Side-chain requirements of a minibinder for a Sporosarcina DnaJ homologue domain

The target was the DnaJ homologue subfamily C member 28 conserved domain-containing protein from Sporosarcina, possibly a single domain of it. Its binding site combined aromatic and aliphatic side chains on helices with several proline-containing loops.

Target sequence: MENLKGFGKPLPKEYFSGDTFQHFQRIAKDAGYKPHWLKLQHEIFALVQKIDEDSLNEERAELEKRVETVNEKIAEHNKHCPPPMLKGRISLETLDRAKEIWK

Starting 70-residue minibinder: SPDDEYIERILAGLPEPYRRGVLKILRREKKKYKRFLRRKGYSPEEVSRRAEELVRNLFMKFMEMLNRMN

Structure prediction before any mutation:
């Protein structure tokens, strides 16, 4: 178990970052990097939206298979994401909530 | 440290020059903050704890920038 406590807290008020955030921003921009978990986040959001769009026009059994596939992707996302980005599984009953969470 | 290993794992997909750049900044800022805390009289345990907390939160700021820039 990794020591993940304390992630997402505000920076101490006595800390002076100087130009650190400017350097971070430049690296982020120049790298063109998209973390695997961020790609999964966008993919999961798109799939949840599509399931919701199709919910009146597909059999429940098929929709549940699609939900299961999304939940497998969510498990993979959670293996790679920073701890504050951990998100729960979805169900057909919670699609509206899922769309807000994965946005 | 355990946090260093975690951060390296998350950054594994970042190209080497950029990964090294982020890690170098985090280490530099950690050292600067440790010196500040020692001057303020914090115990070694508190210096270590607060510095690790700073590194985690700086790392999260970098991740937020990556997320926004897509």
């Amino acid at each position: 178990m990794e020591n993940l406590k304390g992630f997402g807290k505000p920076l101490p008020k006595e800390y002076f970052s100087g130009d650190t955030f400017q350097h971070f921003q430049r690296i982020a921009k120049d790298a063109g990097y998209k973390p695997h978990w961020l790609k999964l986040q966008h993919e999961i959001f798109a799939l949840v939206q599509k399931i919701d769009e199709d919910s009146l026009n597909e059999e429940r059994a098929e929709l549940e298979k699609r939900v299961e596939t999304v939940n497998e992707k969510i498990a993979e996302h959670n293996k790679h994401c920073p701890p504050p980005m951990l998100k729960g599984r979805i169900s057909l009953e919670t699609l509206d909530r899922a769309k807000e969470i994965w946005k | 440290s355990p946090d260093d290993e975690y951060i390296e794992r998350i950054l594994a997909g970042l190209p080497e020059p950029y990964r090294r750049g982020v890690l170098k900044i985090l280490r530099r800022e950690k050292k600067k903050y440790k010196r500040f805390l020692r001057r303020k009289g914090y115990s070694p345990e508190e210096v270590s704890r607060r510095a690790e907390e700073l590194v985690r939160n700086l790392f999260m700021k970098f991740m937020e920038m990556l997320n926004r820039m897509n």

The binder's second and third helices initially lay against target Y15, F21, F24 and I27, with the third also reaching target F7, K9, P82 and P84. All structures and binding effects were computed from modelled interfaces, and none was measured. Each variant was compared with the parent sequence, the best design up to that point. Residues belong to the binder unless assigned to the target.

Carrying M60F and L66I, the design was predicted to bind more weakly than the parent sequence. M60 had rested on target F7, P82 and P84, and L66 on target A28 and P35. The stiffer replacements may have fitted poorly, but the variant could not be placed reliably.

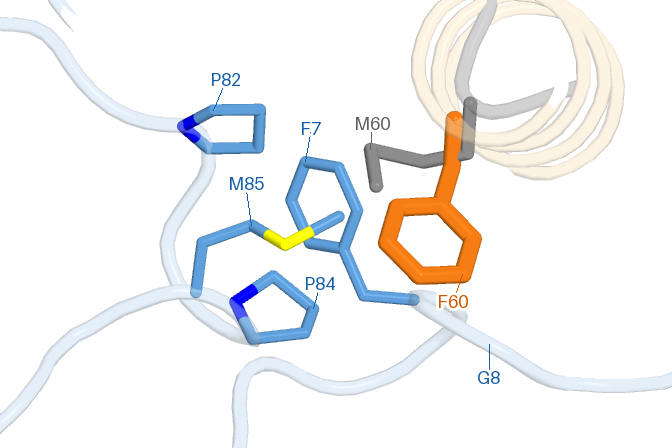
M60F beside target F7, P82 and P84, with the old side chain gray, the new one orange and target residues blue. The close-ups each come from a single predicted structure, whose polar contacts are dashed; the text counts only contacts that most of the models share.

Variant M60Y/F62K, assessed against the target, showed a predicted loss in affinity. Its placement was uncertain, although lysine plausibly suited the nonpolar target F24, I27 and A28 less well than F62 had. A ring at position 60 may also have contributed.

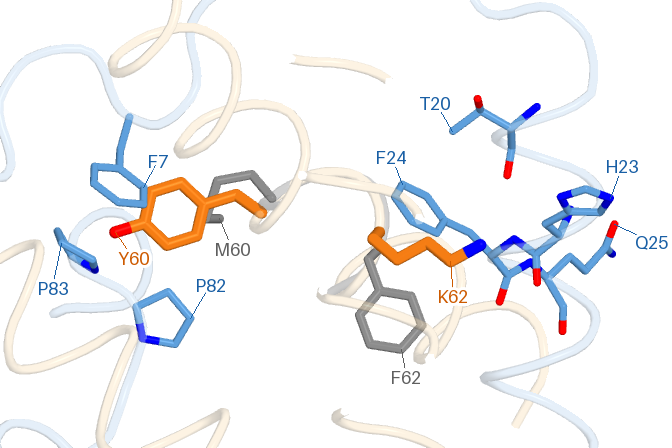
M60Y and F62K overlaid on the parent pose, near target F7, F24 and P82.

Modelling of E29Q with N57W indicated impaired binding. E29 had hydrogen-bonded to target Y15 and T20, and N57 to the backbone of target G8 and K9. Tryptophan may have crowded that loop, though no dependable complex emerged.

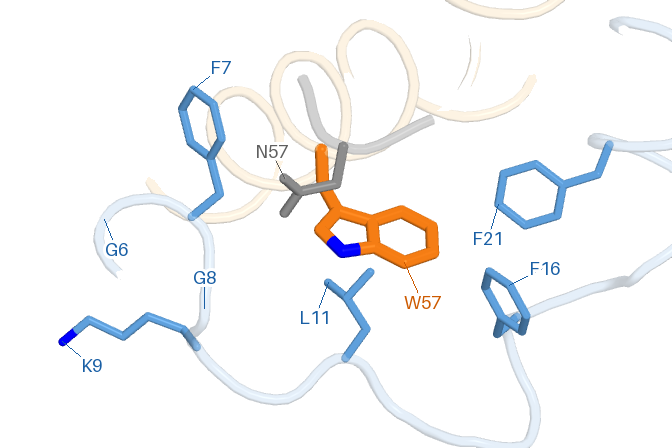
N57W beside target G8, K9 and L11.

With N57S, F62M and M65I, the design was expected to bind far more strongly, and it became the parent sequence. The smaller S57 kept the backbone bond to target K9 and touched target L11. Flexible M62 lay on target F21 and F24, leaving target I27 and A28, while I65 retained its predecessor's partners. The binder shifted, bringing I10, G13 and P15 to target P84, W37 and P35, respectively. No single mutation could be credited.

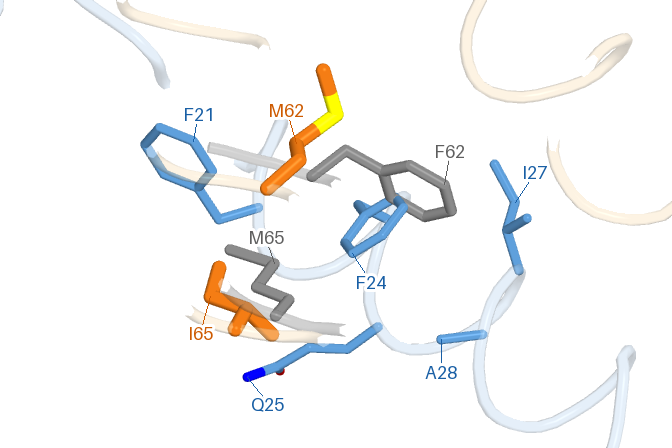
M65I and F62M among target F21, F24, Q25 and I27.

Variant Y18L/F59W showed a large computed loss in affinity. Y18 had contacted target F24, A28, A31, Y33 and P35 and hydrogen-bonded to the target Y33 backbone, which a leucine side chain cannot do. F59 had fitted against target P82, P84 and M85. The new arrangement remained unresolved.

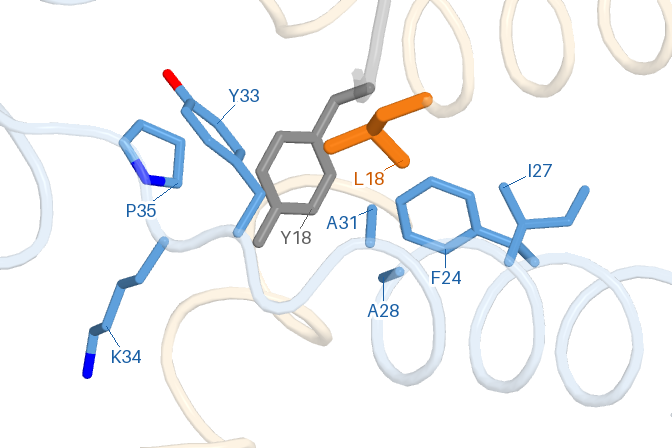
Y18L beside target F24, A31, Y33 and P35.

Predictions for I25H with S57W indicated greatly impaired binding. Histidine made a partner of target F24 more polar, and tryptophan replaced the small hydroxyl group bonded to target K9. Either could have been disruptive, but no trustworthy pose was obtained.

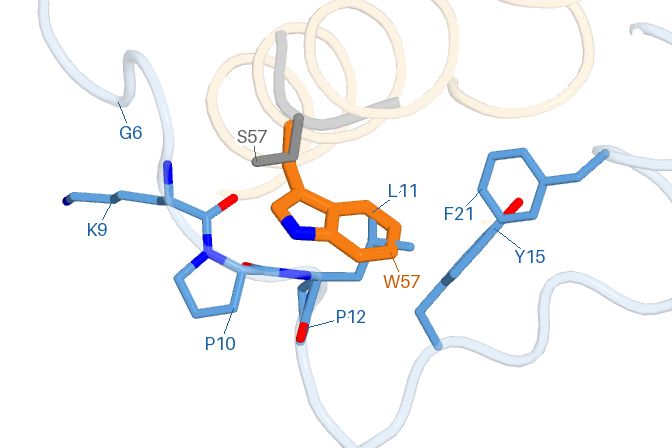
S57W overlaid on the parent pose, near target K9 and L11.

Bearing E52R and R56V, the design was predicted to bind more strongly, and both mutations were kept. Position 52 had no stable contact before or after, and V56 only grazed target G8, whereas R56 had lain on target F7. L66 gained a backbone hydrogen bond to target K34, but the local contacts did not explain the improvement.

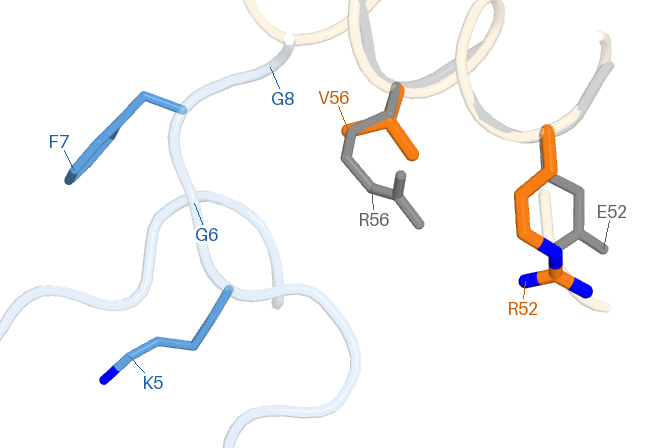
R56V and E52R with target F7 and G8.

Variant R28K/M62F/N67S gave a large predicted drop in affinity. S67 lost the hydrogen bonds to target H42, probably for lack of reach, while position 28 had been peripheral. F62 exchanged target F21 for target I27, and Y18 and V22 moved from target F24 to I27, suggesting that the ring disturbed neighbouring packing.

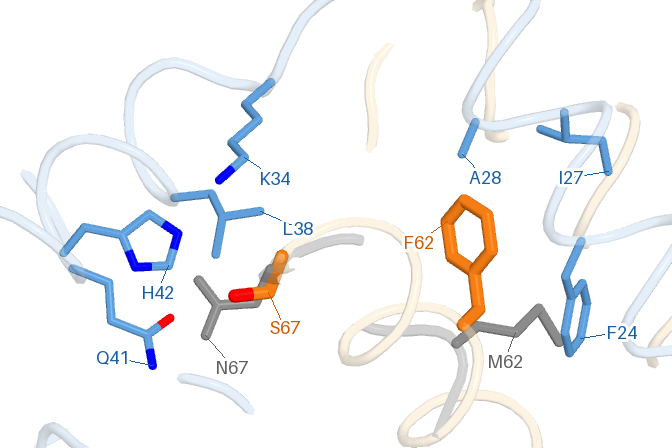
N67S and M62F with target F24, I27, L38 and H42.

Modelling of Y6F with K61M indicated improved binding, and both entered the parent sequence. M61 kept the contact with target F21 and added target L11, while V56 settled on target F7. An uncharged chain plausibly suited this hydrophobic patch. Position 6 made no lasting contact in either form, though its contribution was not separated.

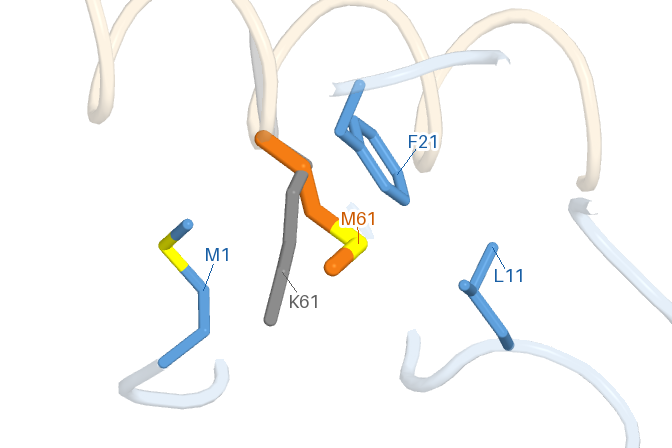
K61M beside target L11 and F21.

Carrying M63K, N67L and M69F, the design was expected to bind far more weakly. M63 had lain among target F24, W37 and M85, an unlikely home for a charge, and leucine could not reproduce the N67 side-chain bond to target H42. M69 had touched target A28. The new contacts could not be assigned with confidence.

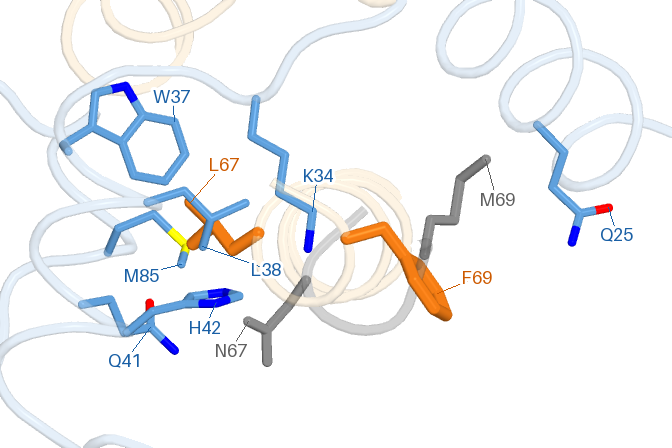
M69F and N67L overlaid on the parent pose, near target K34, L38 and H42.

Variant A12G/L14F/Y33D showed a steep fall in computed affinity. G12 made no stable contact, and F14 reached target W37. D33 hydrogen-bonded to target Y15 but lost the tyrosine's contacts with target P12 and E14, and the binder shifted. Repulsion from target E14 may have contributed.

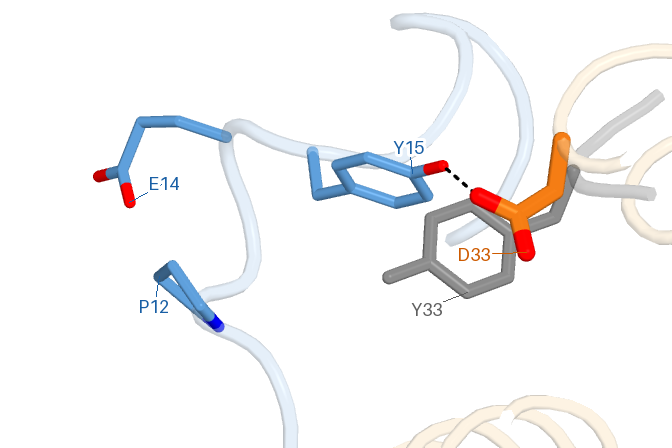
Binder Y33D beside target P12, E14 and Y15.

Predictions for I10L, V56R and M62F pointed to greatly impaired binding. L10 stayed on target P84, and position 56 moved there from target F7. F62 again traded target F21 for target I27, as Y18 lost target F24 and E53 lost its salt bridge to target K9. The recurrence implicated phenylalanine without isolating it.

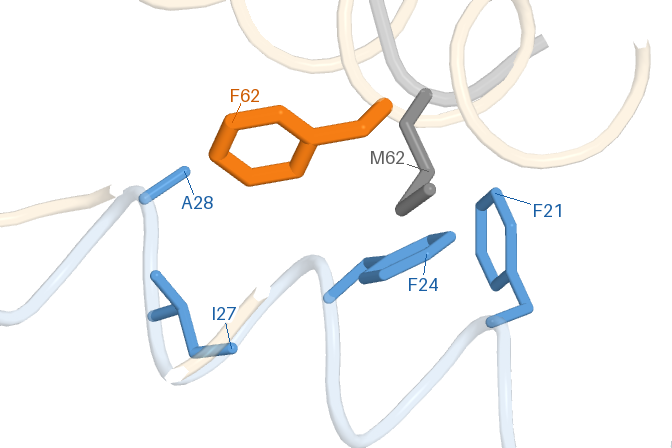
M62F among target F21, F24, I27 and A28.

With L54G and I65L, the design was predicted to be a weaker binder. Glycine gave up the packing against target Y15 and may have loosened the helix. L65 kept target F21 but exchanged target F24 for the polar target Q25.

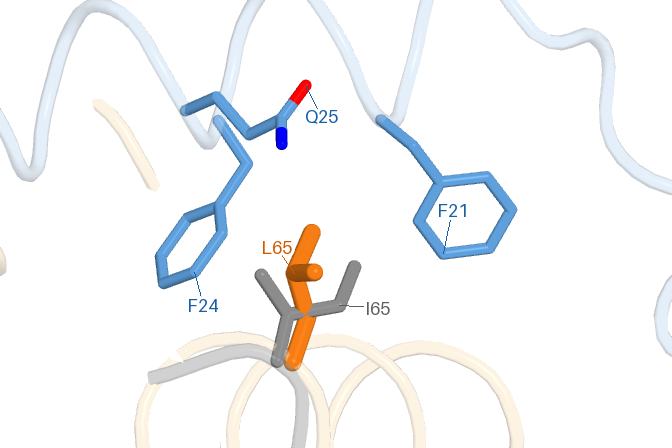
I65L beside target F21, F24 and Q25.

Variant I10L/I65M showed a modelled loss in affinity. Both positions kept their partners, although F59 lost target M85. The contacts explained little, but isoleucine's branched shape may have fitted better at either site.

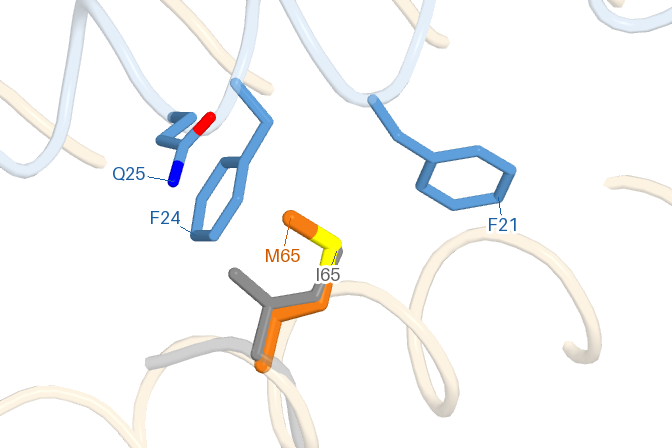
I65M beside target F21, F24 and Q25.

Modelling of R28T with M69E indicated severely impaired binding. T28 lost only glancing contacts. E69 stayed on target A28 and hydrogen-bonded to target Q25, but positions 66 and 69 lost their backbone bonds to target K34, and M63 left target F24. The new bond may have drawn the helix end out of place.

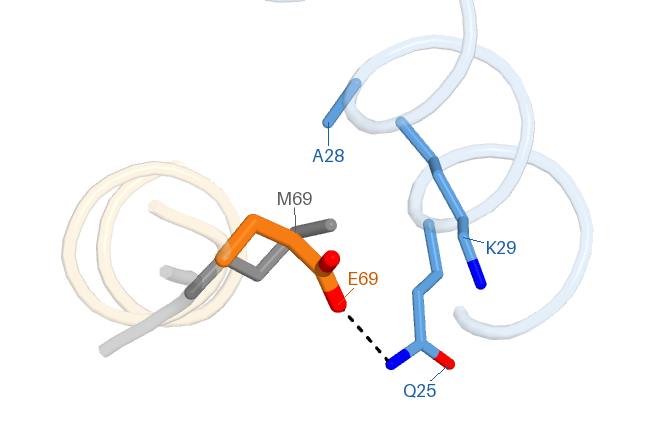
M69E beside target Q25, A28 and K29.

Bearing P15I and M61L, the design was expected to bind more weakly. I15 still met target Y33 and P35, and L61 still met target L11 and F21. However, G13 lost its backbone bond to target W37, perhaps because proline had shaped the binder loop.

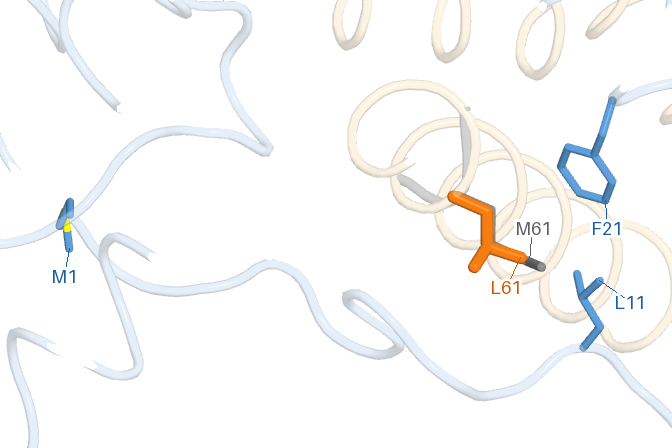
M61L beside target L11 and F21.

Variant G21A/E29D/L54A gave a large predicted loss in affinity. A21 gained firmer contact with target I27, but the shorter D29 lost the hydrogen bond to target Y15, and A54 no longer reached that ring. Shortening both partners of this tyrosine was a plausible cause.

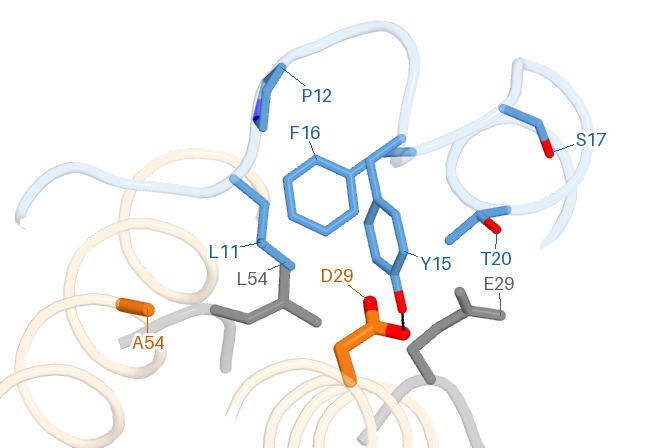
E29D and L54A around target Y15 and F16.

Predictions for E16W, E53D and E64Q indicated much poorer binding. W16 lost the backbone bond to target Y33, and F59 lost target M85. D53 preserved the salt bridge to target K9, and position 64 still lacked a stable partner, so the contacts did not fully explain the size of the effect.

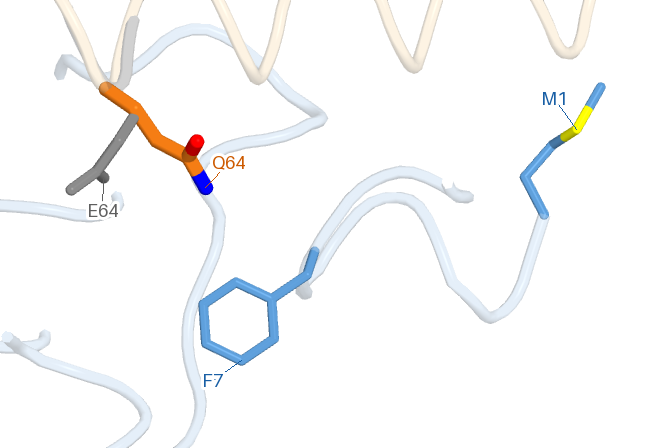
E64Q with target M1 and F7.

The best design carried Y6F, E52R, R56V, N57S, K61M, F62M and M65I. Its interface was confidently modelled, and its predicted binding was far better than that of the starting design.

Final sequence: SPDDEFIERILAGLPEPYRRGVLKILRREKKKYKRFLRRKGYSPEEVSRRARELVVSLFMMMMEILNRMN

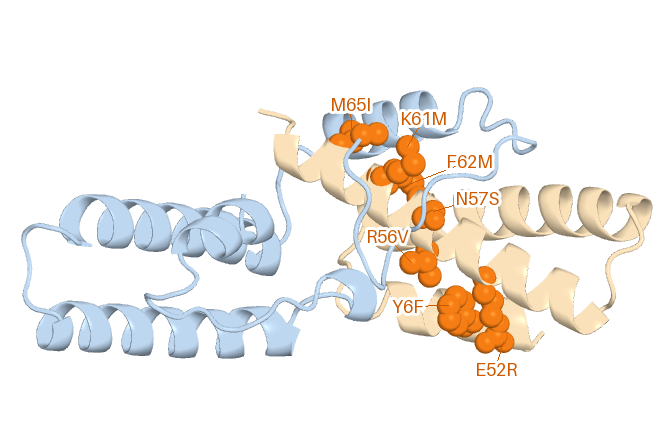
The final complex, with the target pale blue, the binder pale orange and side chains differing from the start as orange spheres.

Overall, the predictions favored a hydrophobic third helix, with L58, M61, M62, M63, I65 and L66 covering the patch around target L11, F21 and F24, and F59 and M60 against target P84 and M85. Around this core they favored tyrosines at 18 and 33, a small hydrogen-bonding residue at 57, asparagine at 67 for target H42, and the full reach of E29 and L54 toward target Y15. Backbone bonds from G13, E16, L66 and M69 to target Y33, K34 and W37 also appeared worth preserving. Although the mutations came in groups, the predictions argued against aromatic rings at 57, 60 and 62, charges at 62, 63 and 69, and shorter side chains around target Y15.